# Minibinder replacements against an archaeal cobalt chelatase

The target is an archaeal cobalt chelatase, or possibly one domain of it. Its sequence is: MIPKVTICNGCCCGRIEIGNKPVPLDELKRAWVEQDLQGAVKLSSTYCLGPCSMNNVALLTIEGKRVWLGKLDDKIHYDAIVEWGVKISQNPDDSDLPDILKPLRFVPN

The starting design is a 70-residue minibinder: SIIIIKIIIIILKIIQEIIEKKIDIVIKLLEESEDPEDRIILEAIMEELHHFHIFLFELIDDFEDEEEEQ

A model of the two together, with the target as the first chain:
Amino acid sequence: MIPKVTICNGCCCGRIEIGNKPVPLDELKRAWVEQDLQGAVKLSSTYCLGPCSMNNVALLTIEGKRVWLGKLDDKIHYDAIVEWGVKISQNPDDSDLPDILKPLRFVPN
Amino acid sequence: SIIIIKIIIIILKIIQEIIEKKIDIVIKLLEESEDPEDRIILEAIMEELHHFHIFLFELIDDFEDEEEEQ
Repeated sequence: MIPKVTICNGCCCGRIEIGNKPVPLDELKRAWVEQDLQGAVKLSSTYCLGPCSMNNVALLTIEGKRVWLGKLDDKIHYDAIVEWGVKISQNPDDSDLPDILKPLRFVPN
Repeated sequence: SIIIIKIIIIILKIIQEIIEKKIDIVIKLLEESEDPEDRIILEAIMEELHHFHIFLFELIDDFEDEEEEQ
């Protein structure tokens, strides 16, 4: 099984009409191509991933382990997800989370 | 067999779509509700819908991984 990044976009994530931050899904797709990640790390999106209070949400999956990230509200957070993808693509055994993302980790109820 | 796995994935995705429509309804009710007690109930319902959606997402993901291994 290859590592996966799942981006929430639709439910509460990306709903700028209610004050939530946009989800840069097109930018992430471009980064996946630019970094040649498509064969090493799967990028997917889904309508809903978690509680609305934690929007915007993403899920990182590696070897059946799940890392839930919430409050993704800045480009630097998504850049760090790309950084994680690049690191895993080069060394799958080194799955450490970039420091900027560590405080965004949460446990869904 | 791979045909059975494909049928399961289709069924699970249909159920997932139904749950997503229910989430949309609860979101709309939360946007319209100002009564704190109603909001507490709606948020509890939303939490359970999110739990089920995550369960379906993970289950579909597991079956899609098995399909690729076939």

The site spans strands and loops of the target. The strands supply K4, T6, T46, L59, T61, R66 and W68, while the loops supply M1, C11, C12, R15, I18, Y47 through G50, and C52.

All structures and binding effects described here are predicted by computation, not measured. Each mutant is made from the current lead, the best design so far, and compared with it.

## 1. I27->L/E31->Q/E58->D

Binder I27 and E31 lie in helix 1, and E58 in helix 2. Their contacts are unknown, because the starting design cannot be placed reliably on the target. The mutant is about level by the score, and its placement is just as uncertain.

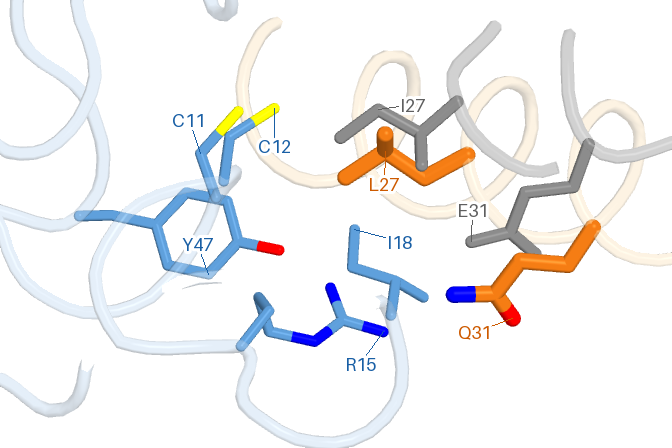
I27->L/E31->Q near target C11, R15 and I18, with old side chains gray, new ones orange and target residues blue. Only one of the repeated predictions is pictured each time, with dashes for its possible hydrogen bonds; the text counts only contacts that most of the models share.

## 2. I27->V/F57->L

Two hydrophobic side chains without known partners shrink, one in each helix. The score hardly moves. V27 now rests against target C12 and L57 against target T46, but these contacts bring no clear advantage, and the starting design stays.

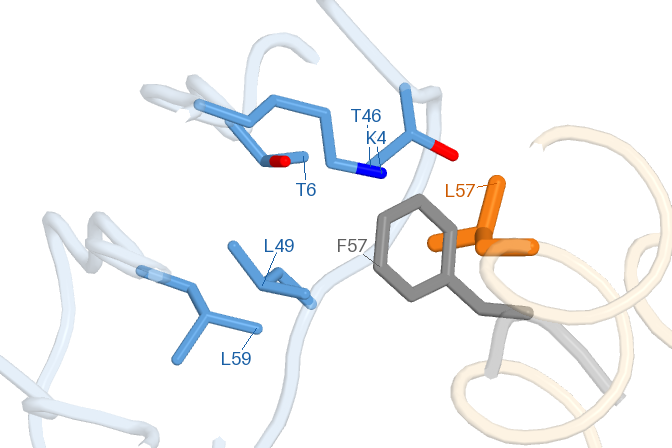
F57->L beside target T6, T46, L49 and L59.

## 3. E31->R

This replacement reverses a charge on helix 1, where no contact is established. By the score, mutant and current lead are comparable. R31 finds no dependable partner either.

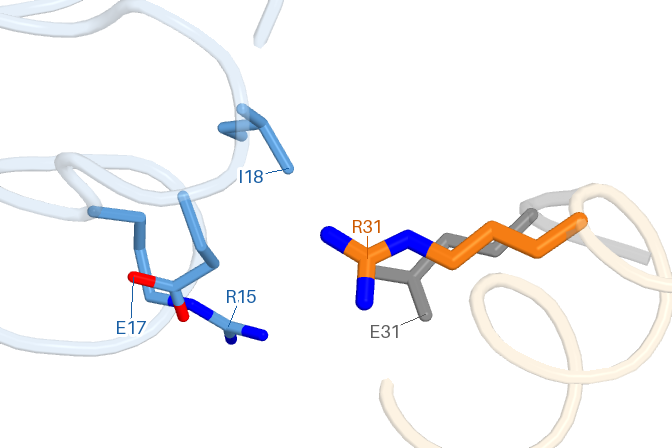
E31->R near target R15, E17 and I18.

## 4. E31->V/F57->I

Branched aliphatic residues replace an acid and an aromatic ring, both with undefined contacts. The mutant is inferior by the score. It has no settled position, so contacts cannot explain the loss.

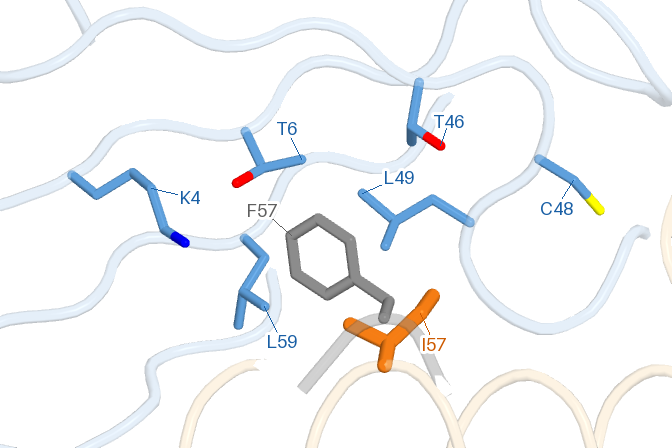
F57->I near target T6, T46, L49 and L59.

## 5. E31->R/H53->F

The charge reversal returns, with phenylalanine replacing a helix 2 histidine whose partners are unknown. The result is essentially a tie, and the docking remains unresolved.

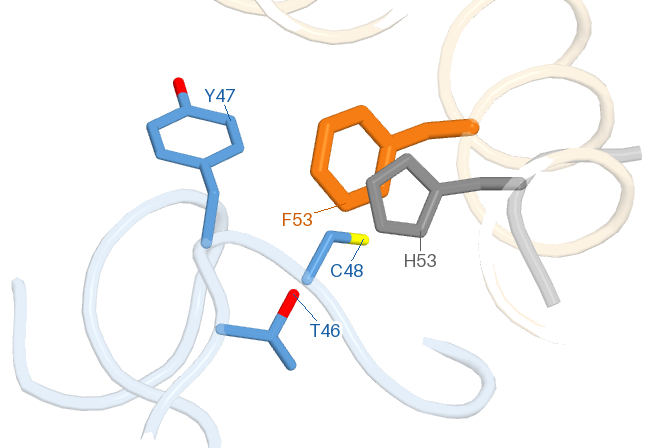
H53->F beside target T46, Y47 and C48.

## 6. E31->Q/E58->T/D65->V

Three acids without assigned contacts, spread over both helices, become neutral. The score is much the same. Shedding this negative charge does not give the binder a definite placement.

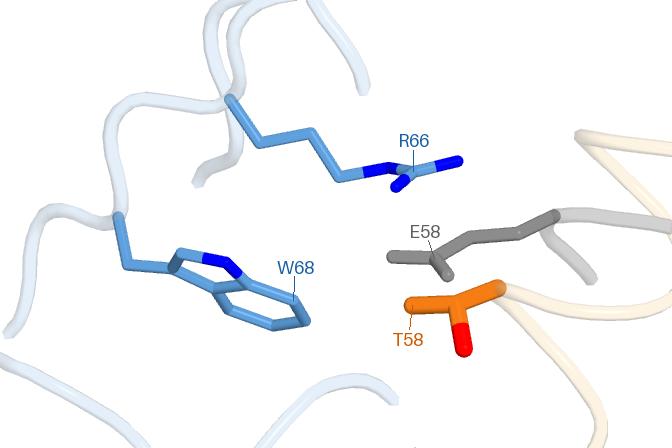
E58->T near target R66 and W68.

## 7. H50->F/H53->W

Two histidines a turn apart in helix 2, neither with known partners, become larger aromatics. By the score, this mutant is inferior. The added bulk may be unwelcome, but no reliable complex shows why.

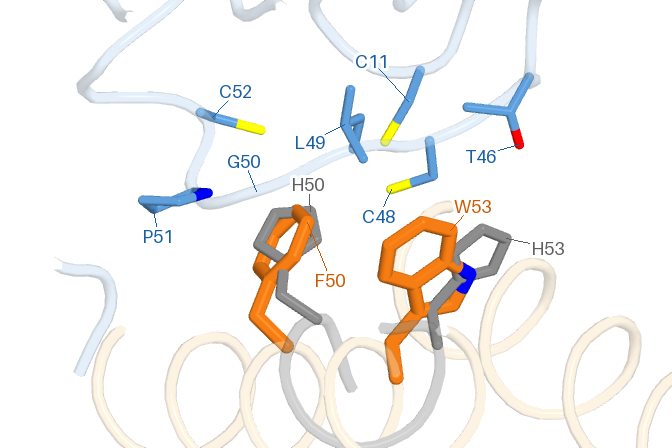
H50->F/H53->W near target C11 and the C48 to C52 loop.

## 8. D65->E/E69->Q

Near the end of helix 2, where contacts are undetermined, one acid lengthens and another becomes an amide. The mutant scores on a par with the current lead and still has no clear placement.

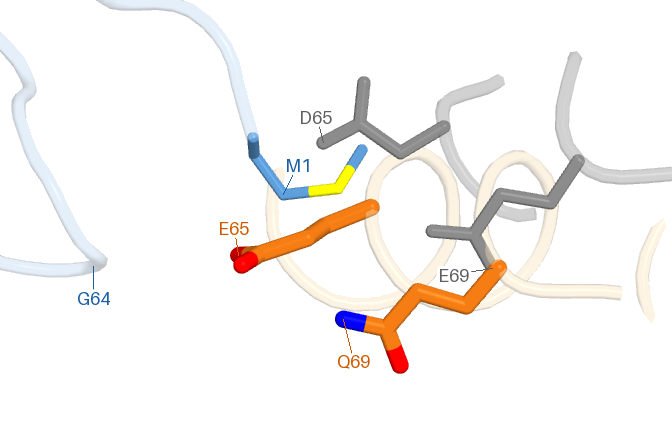
D65->E/E69->Q near target M1 and G64.

## 9. H50->N/H53->W/I54->L

Three nearby helix 2 residues, all without established contacts, become an amide, a large aromatic and leucine. The combination is inferior by the score. It shares W53 with mutant 7, but neither mutant isolates that replacement or yields trustworthy contacts.

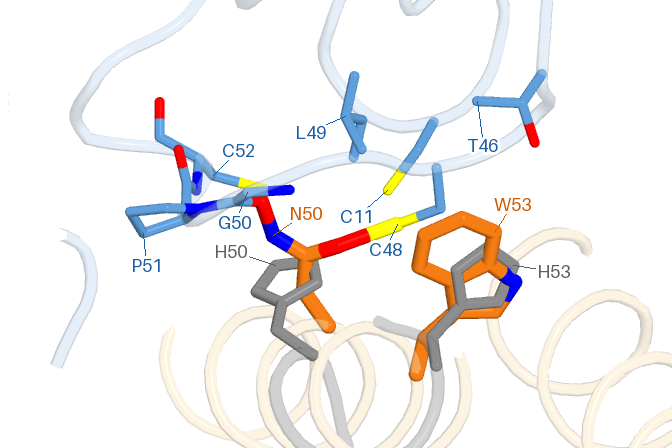
H50->N/H53->W near target C11, T46 and the C48 to C52 loop.

## 10. D24->E/H50->A

An acid in helix 1 lengthens by one carbon, and a helix 2 histidine shrinks to alanine. Neither has known partners beforehand. The mutant is superior by the score and becomes the current lead.

The binder now has a defined position. E24 forms a salt bridge with target R15, and both hydrogen-bonds to and lies against target Y47. A50 only grazes target C48 and G50. Longer reach at 24 and less bulk at 50 could each help, but their effects are not separated.

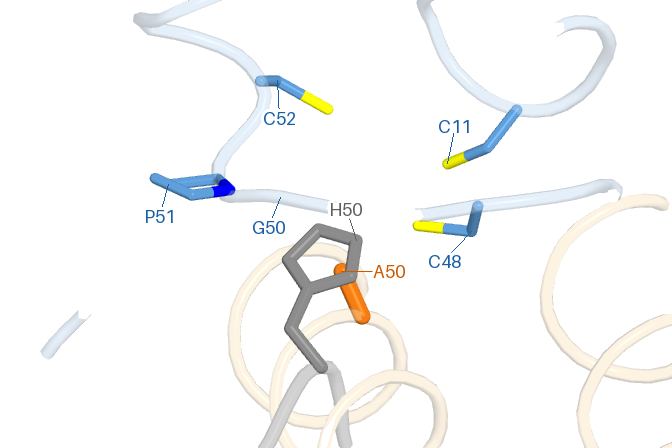
H50->A beside target C11, C48 and G50.

## 11. F57->L

In the current lead, binder F57 lies against target T6, T46, L49 and L59. Leucine here is inferior by the score, and the defined placement is lost. The broad ring probably anchors the binder on this patch in a way leucine cannot. The same replacement may have been harmless in mutant 2 because there was no settled interface to lose.

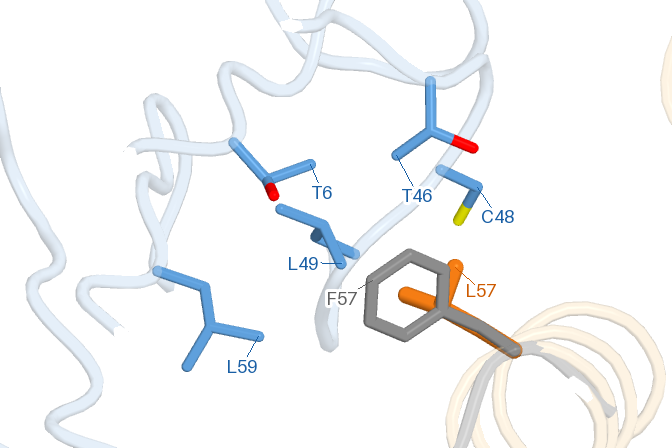
F57->L, laid onto the current lead's pose, with target T6, T46, L49 and L59.

## 12. I54->G

Glycine removes a helix 2 side chain that presses on target L49, G50 and W68. The mutant is far superior by the score and is carried forward.

G54 just brushes target C48, L49 and G50, and binder F57 no longer meets target L59. Glycine usually costs helix stability, and no added packing explains the gain. A likely reading is that isoleucine holds the helix off the target loop, and its removal allows a better fit.

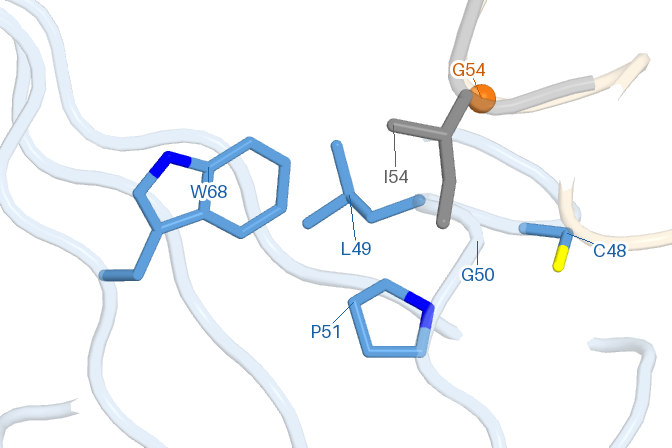
I54->G beside target C48, L49, G50 and W68.

## 13. A50->L/D61->Y

Binder A50 by now rests on target G50, while D61, further along helix 2, forms salt bridges with target K4 and R66. The score ranks this mutant far inferior.

L50 makes only glancing contact with target C11 and C48. Y61 leans on target K4 and T61, without either salt bridge. Binder I23 loses target C11, I27 loses target R15, and H53 loses its hydrogen bond to the target C48 backbone, while F57 regains target L59. Such scattered changes suggest that the binder shifts, through crowding at 50, lost charge pairing at 61, or both.

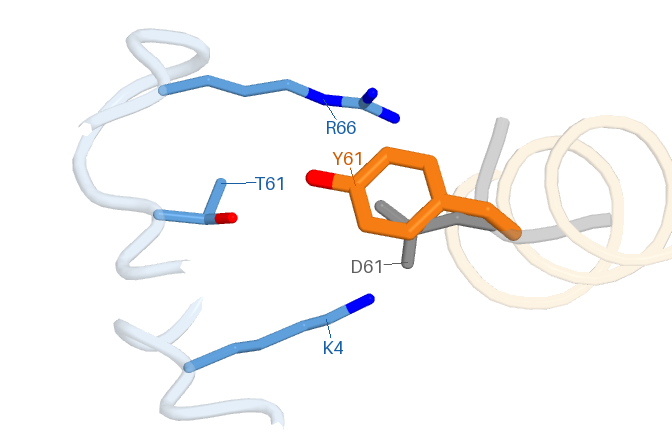
D61->Y among target K4, T61 and R66.

## 14. I27->Y/E58->L

Binder I27 touches target R15. E58 lies against target R66 and W68, with a salt bridge and a backbone hydrogen bond to that arginine. Superior by the score, the mutant takes over as the current lead.

Y27 spreads across target C11, R15 and I18 and hydrogen-bonds to the C11 backbone. L58 gives up the salt bridge but retains the other contacts. The tyrosine's wider footprint plausibly helps, and leucine may suit the nonpolar face of target W68, though neither is tested alone.

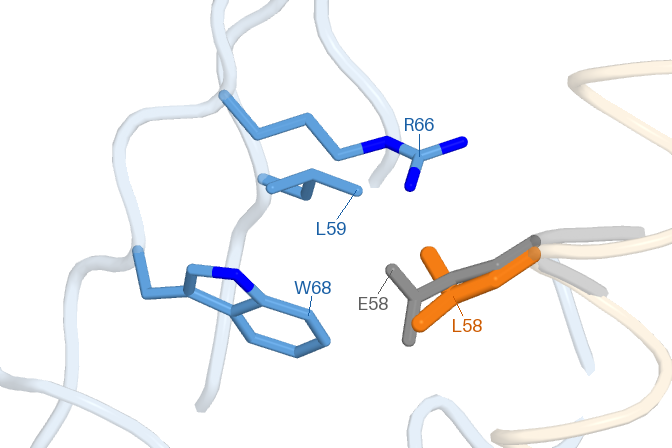
E58->L beside target L59, R66 and W68.

## 15. Y27->F/G54->L

Binder Y27, hydrogen-bonded to target C11, loses its hydroxyl, and G54, which skims target C48 to G50, gains a bulky side chain. This mutant is far inferior by the score.

F27 keeps the ring contacts and adds target C12, but lacks the hydrogen bond. L54 presses on target L49 and W68. Binder L58 loses its backbone bond to target R66, F57 meets target L59 again, and E31 comes close to the like-charged target E17. Given mutant 12, bulk at 54 is the likelier cause, although the missing hydroxyl may contribute.

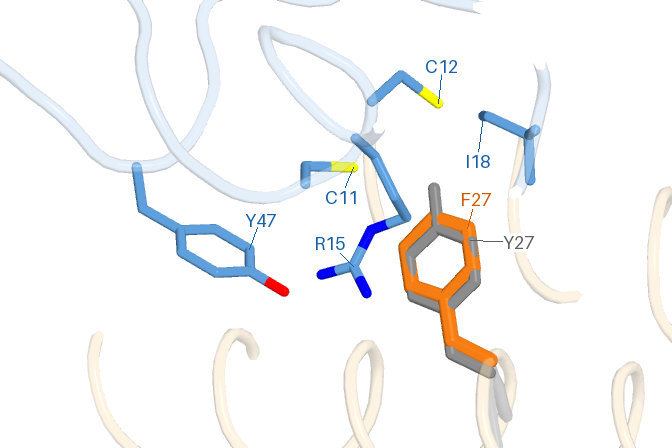
Y27->F among target C11, C12, R15 and I18.

## 16. M46->R/H53->Y/D61->Q

On helix 2, M46 scarcely reaches target C11. H53 lies against target Y47 and C48 and hydrogen-bonds to the latter's backbone, while D61 pairs with target K4 and R66. By the score the mutant is superior, and all three replacements are kept.

R46 settles against target C12. Y53 retains the packing without the hydrogen bond, Q61 hydrogen-bonds to target R66, and binder D65 takes over the salt bridge to target K4. Both basic residues thus keep polar partners, which may be why D61 is dispensable here. No single replacement can be credited.

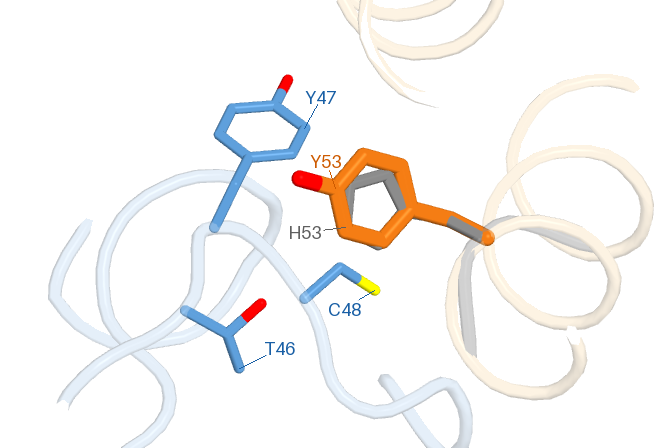
H53->Y beside target T46, Y47 and C48.

## 17. E20->D/Y53->H/F57->Y

Binder E20, in helix 1, touches target Y47. Y53 meets target Y47 and C48, and F57 covers target T6, T46 and L49. The result is inferior by the score.

D20 keeps its contact, H53 restores the bond to the target C48 backbone, and Y57 adds one to target T6. However, binder L58 loses its backbone bond to target R66. Accommodating the new hydroxyl may nudge helix 2, but either of the other replacements could also be responsible.

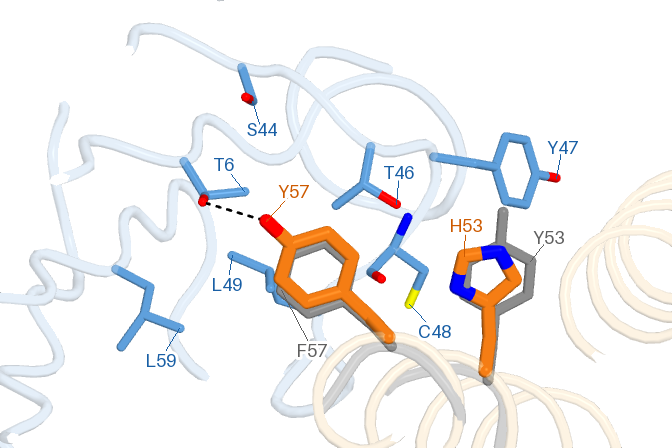
F57->Y/Y53->H with target T6, T46, Y47, C48 and L49.

## 18. L58->A/D62->N

Binder L58 lies against target R66 and W68 and shares a backbone hydrogen bond with the arginine. One turn along helix 2, D62 forms a salt bridge to the same arginine. The score places this mutant as inferior.

A58 hardly reaches target R66, and N62 offers it a neutral hydrogen bond in place of the charge pair. Lost nonpolar contact, weaker electrostatic attraction or both probably account for the decline.

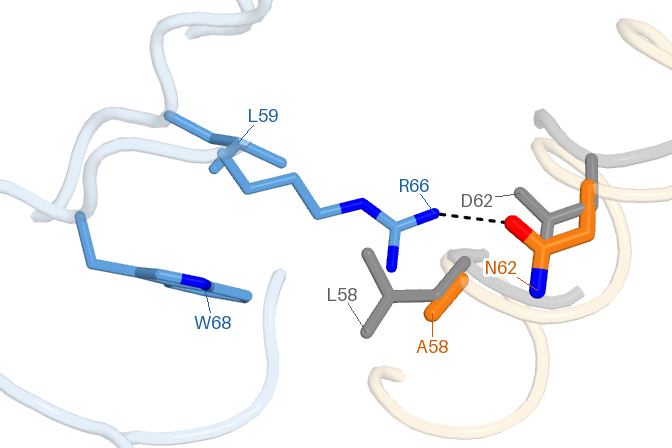
L58->A/D62->N beside target L59, R66 and W68.

## The final design and what the predictions favor

Mutant 16 is the best overall, far superior to the start by the score, with a confidently predicted interface. It carries D24->E/I27->Y/M46->R/H50->A/H53->Y/I54->G/E58->L/D61->Q.

Its sequence is: SIIIIKIIIIILKIIQEIIEKKIEIVYKLLEESEDPEDRIILEAIREELAHFYGFLFLLIQDFEDEEEEQ

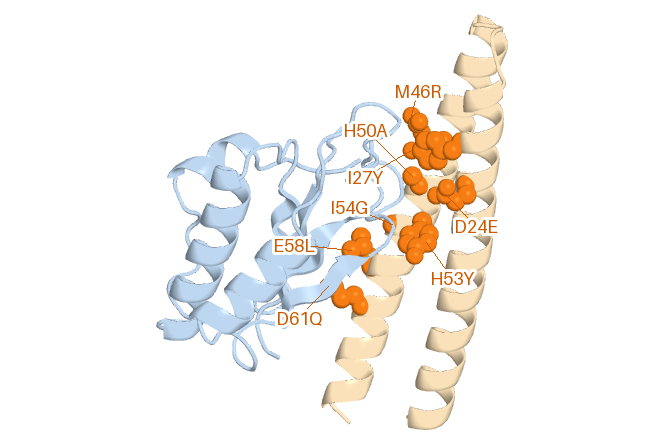
The final complex, with the target pale blue, the binder pale orange and side chains that differ from the start as orange spheres.

The predictions favor a helix 2 that leaves room for the target's C48 to G50 loop and packs large side chains beside it. Single replacements support glycine at binder position 54 and phenylalanine at 57, facing target T6, T46 and L49. Combined replacements suggest alanine at 50, tyrosine at 53 and leucine at 58. Binder R46 and H51 add packing against target C12 and G50, respectively.

Polar partners complete the modelled interface: binder Q61 and D62 for target R66, and binder D65 for target K4. On helix 1, the favored design has a long acid at 24 reaching target R15 and Y47, and a tyrosine at 27 bonded to the target C11 backbone, with E20 and I23 resting on target Y47.

The predictions argue most clearly against bulk at binder position 54 and loss of the ring at 57. Less certainly, they disfavor larger residues at 50, tryptophan at 53 and trimming the contacts around target R66.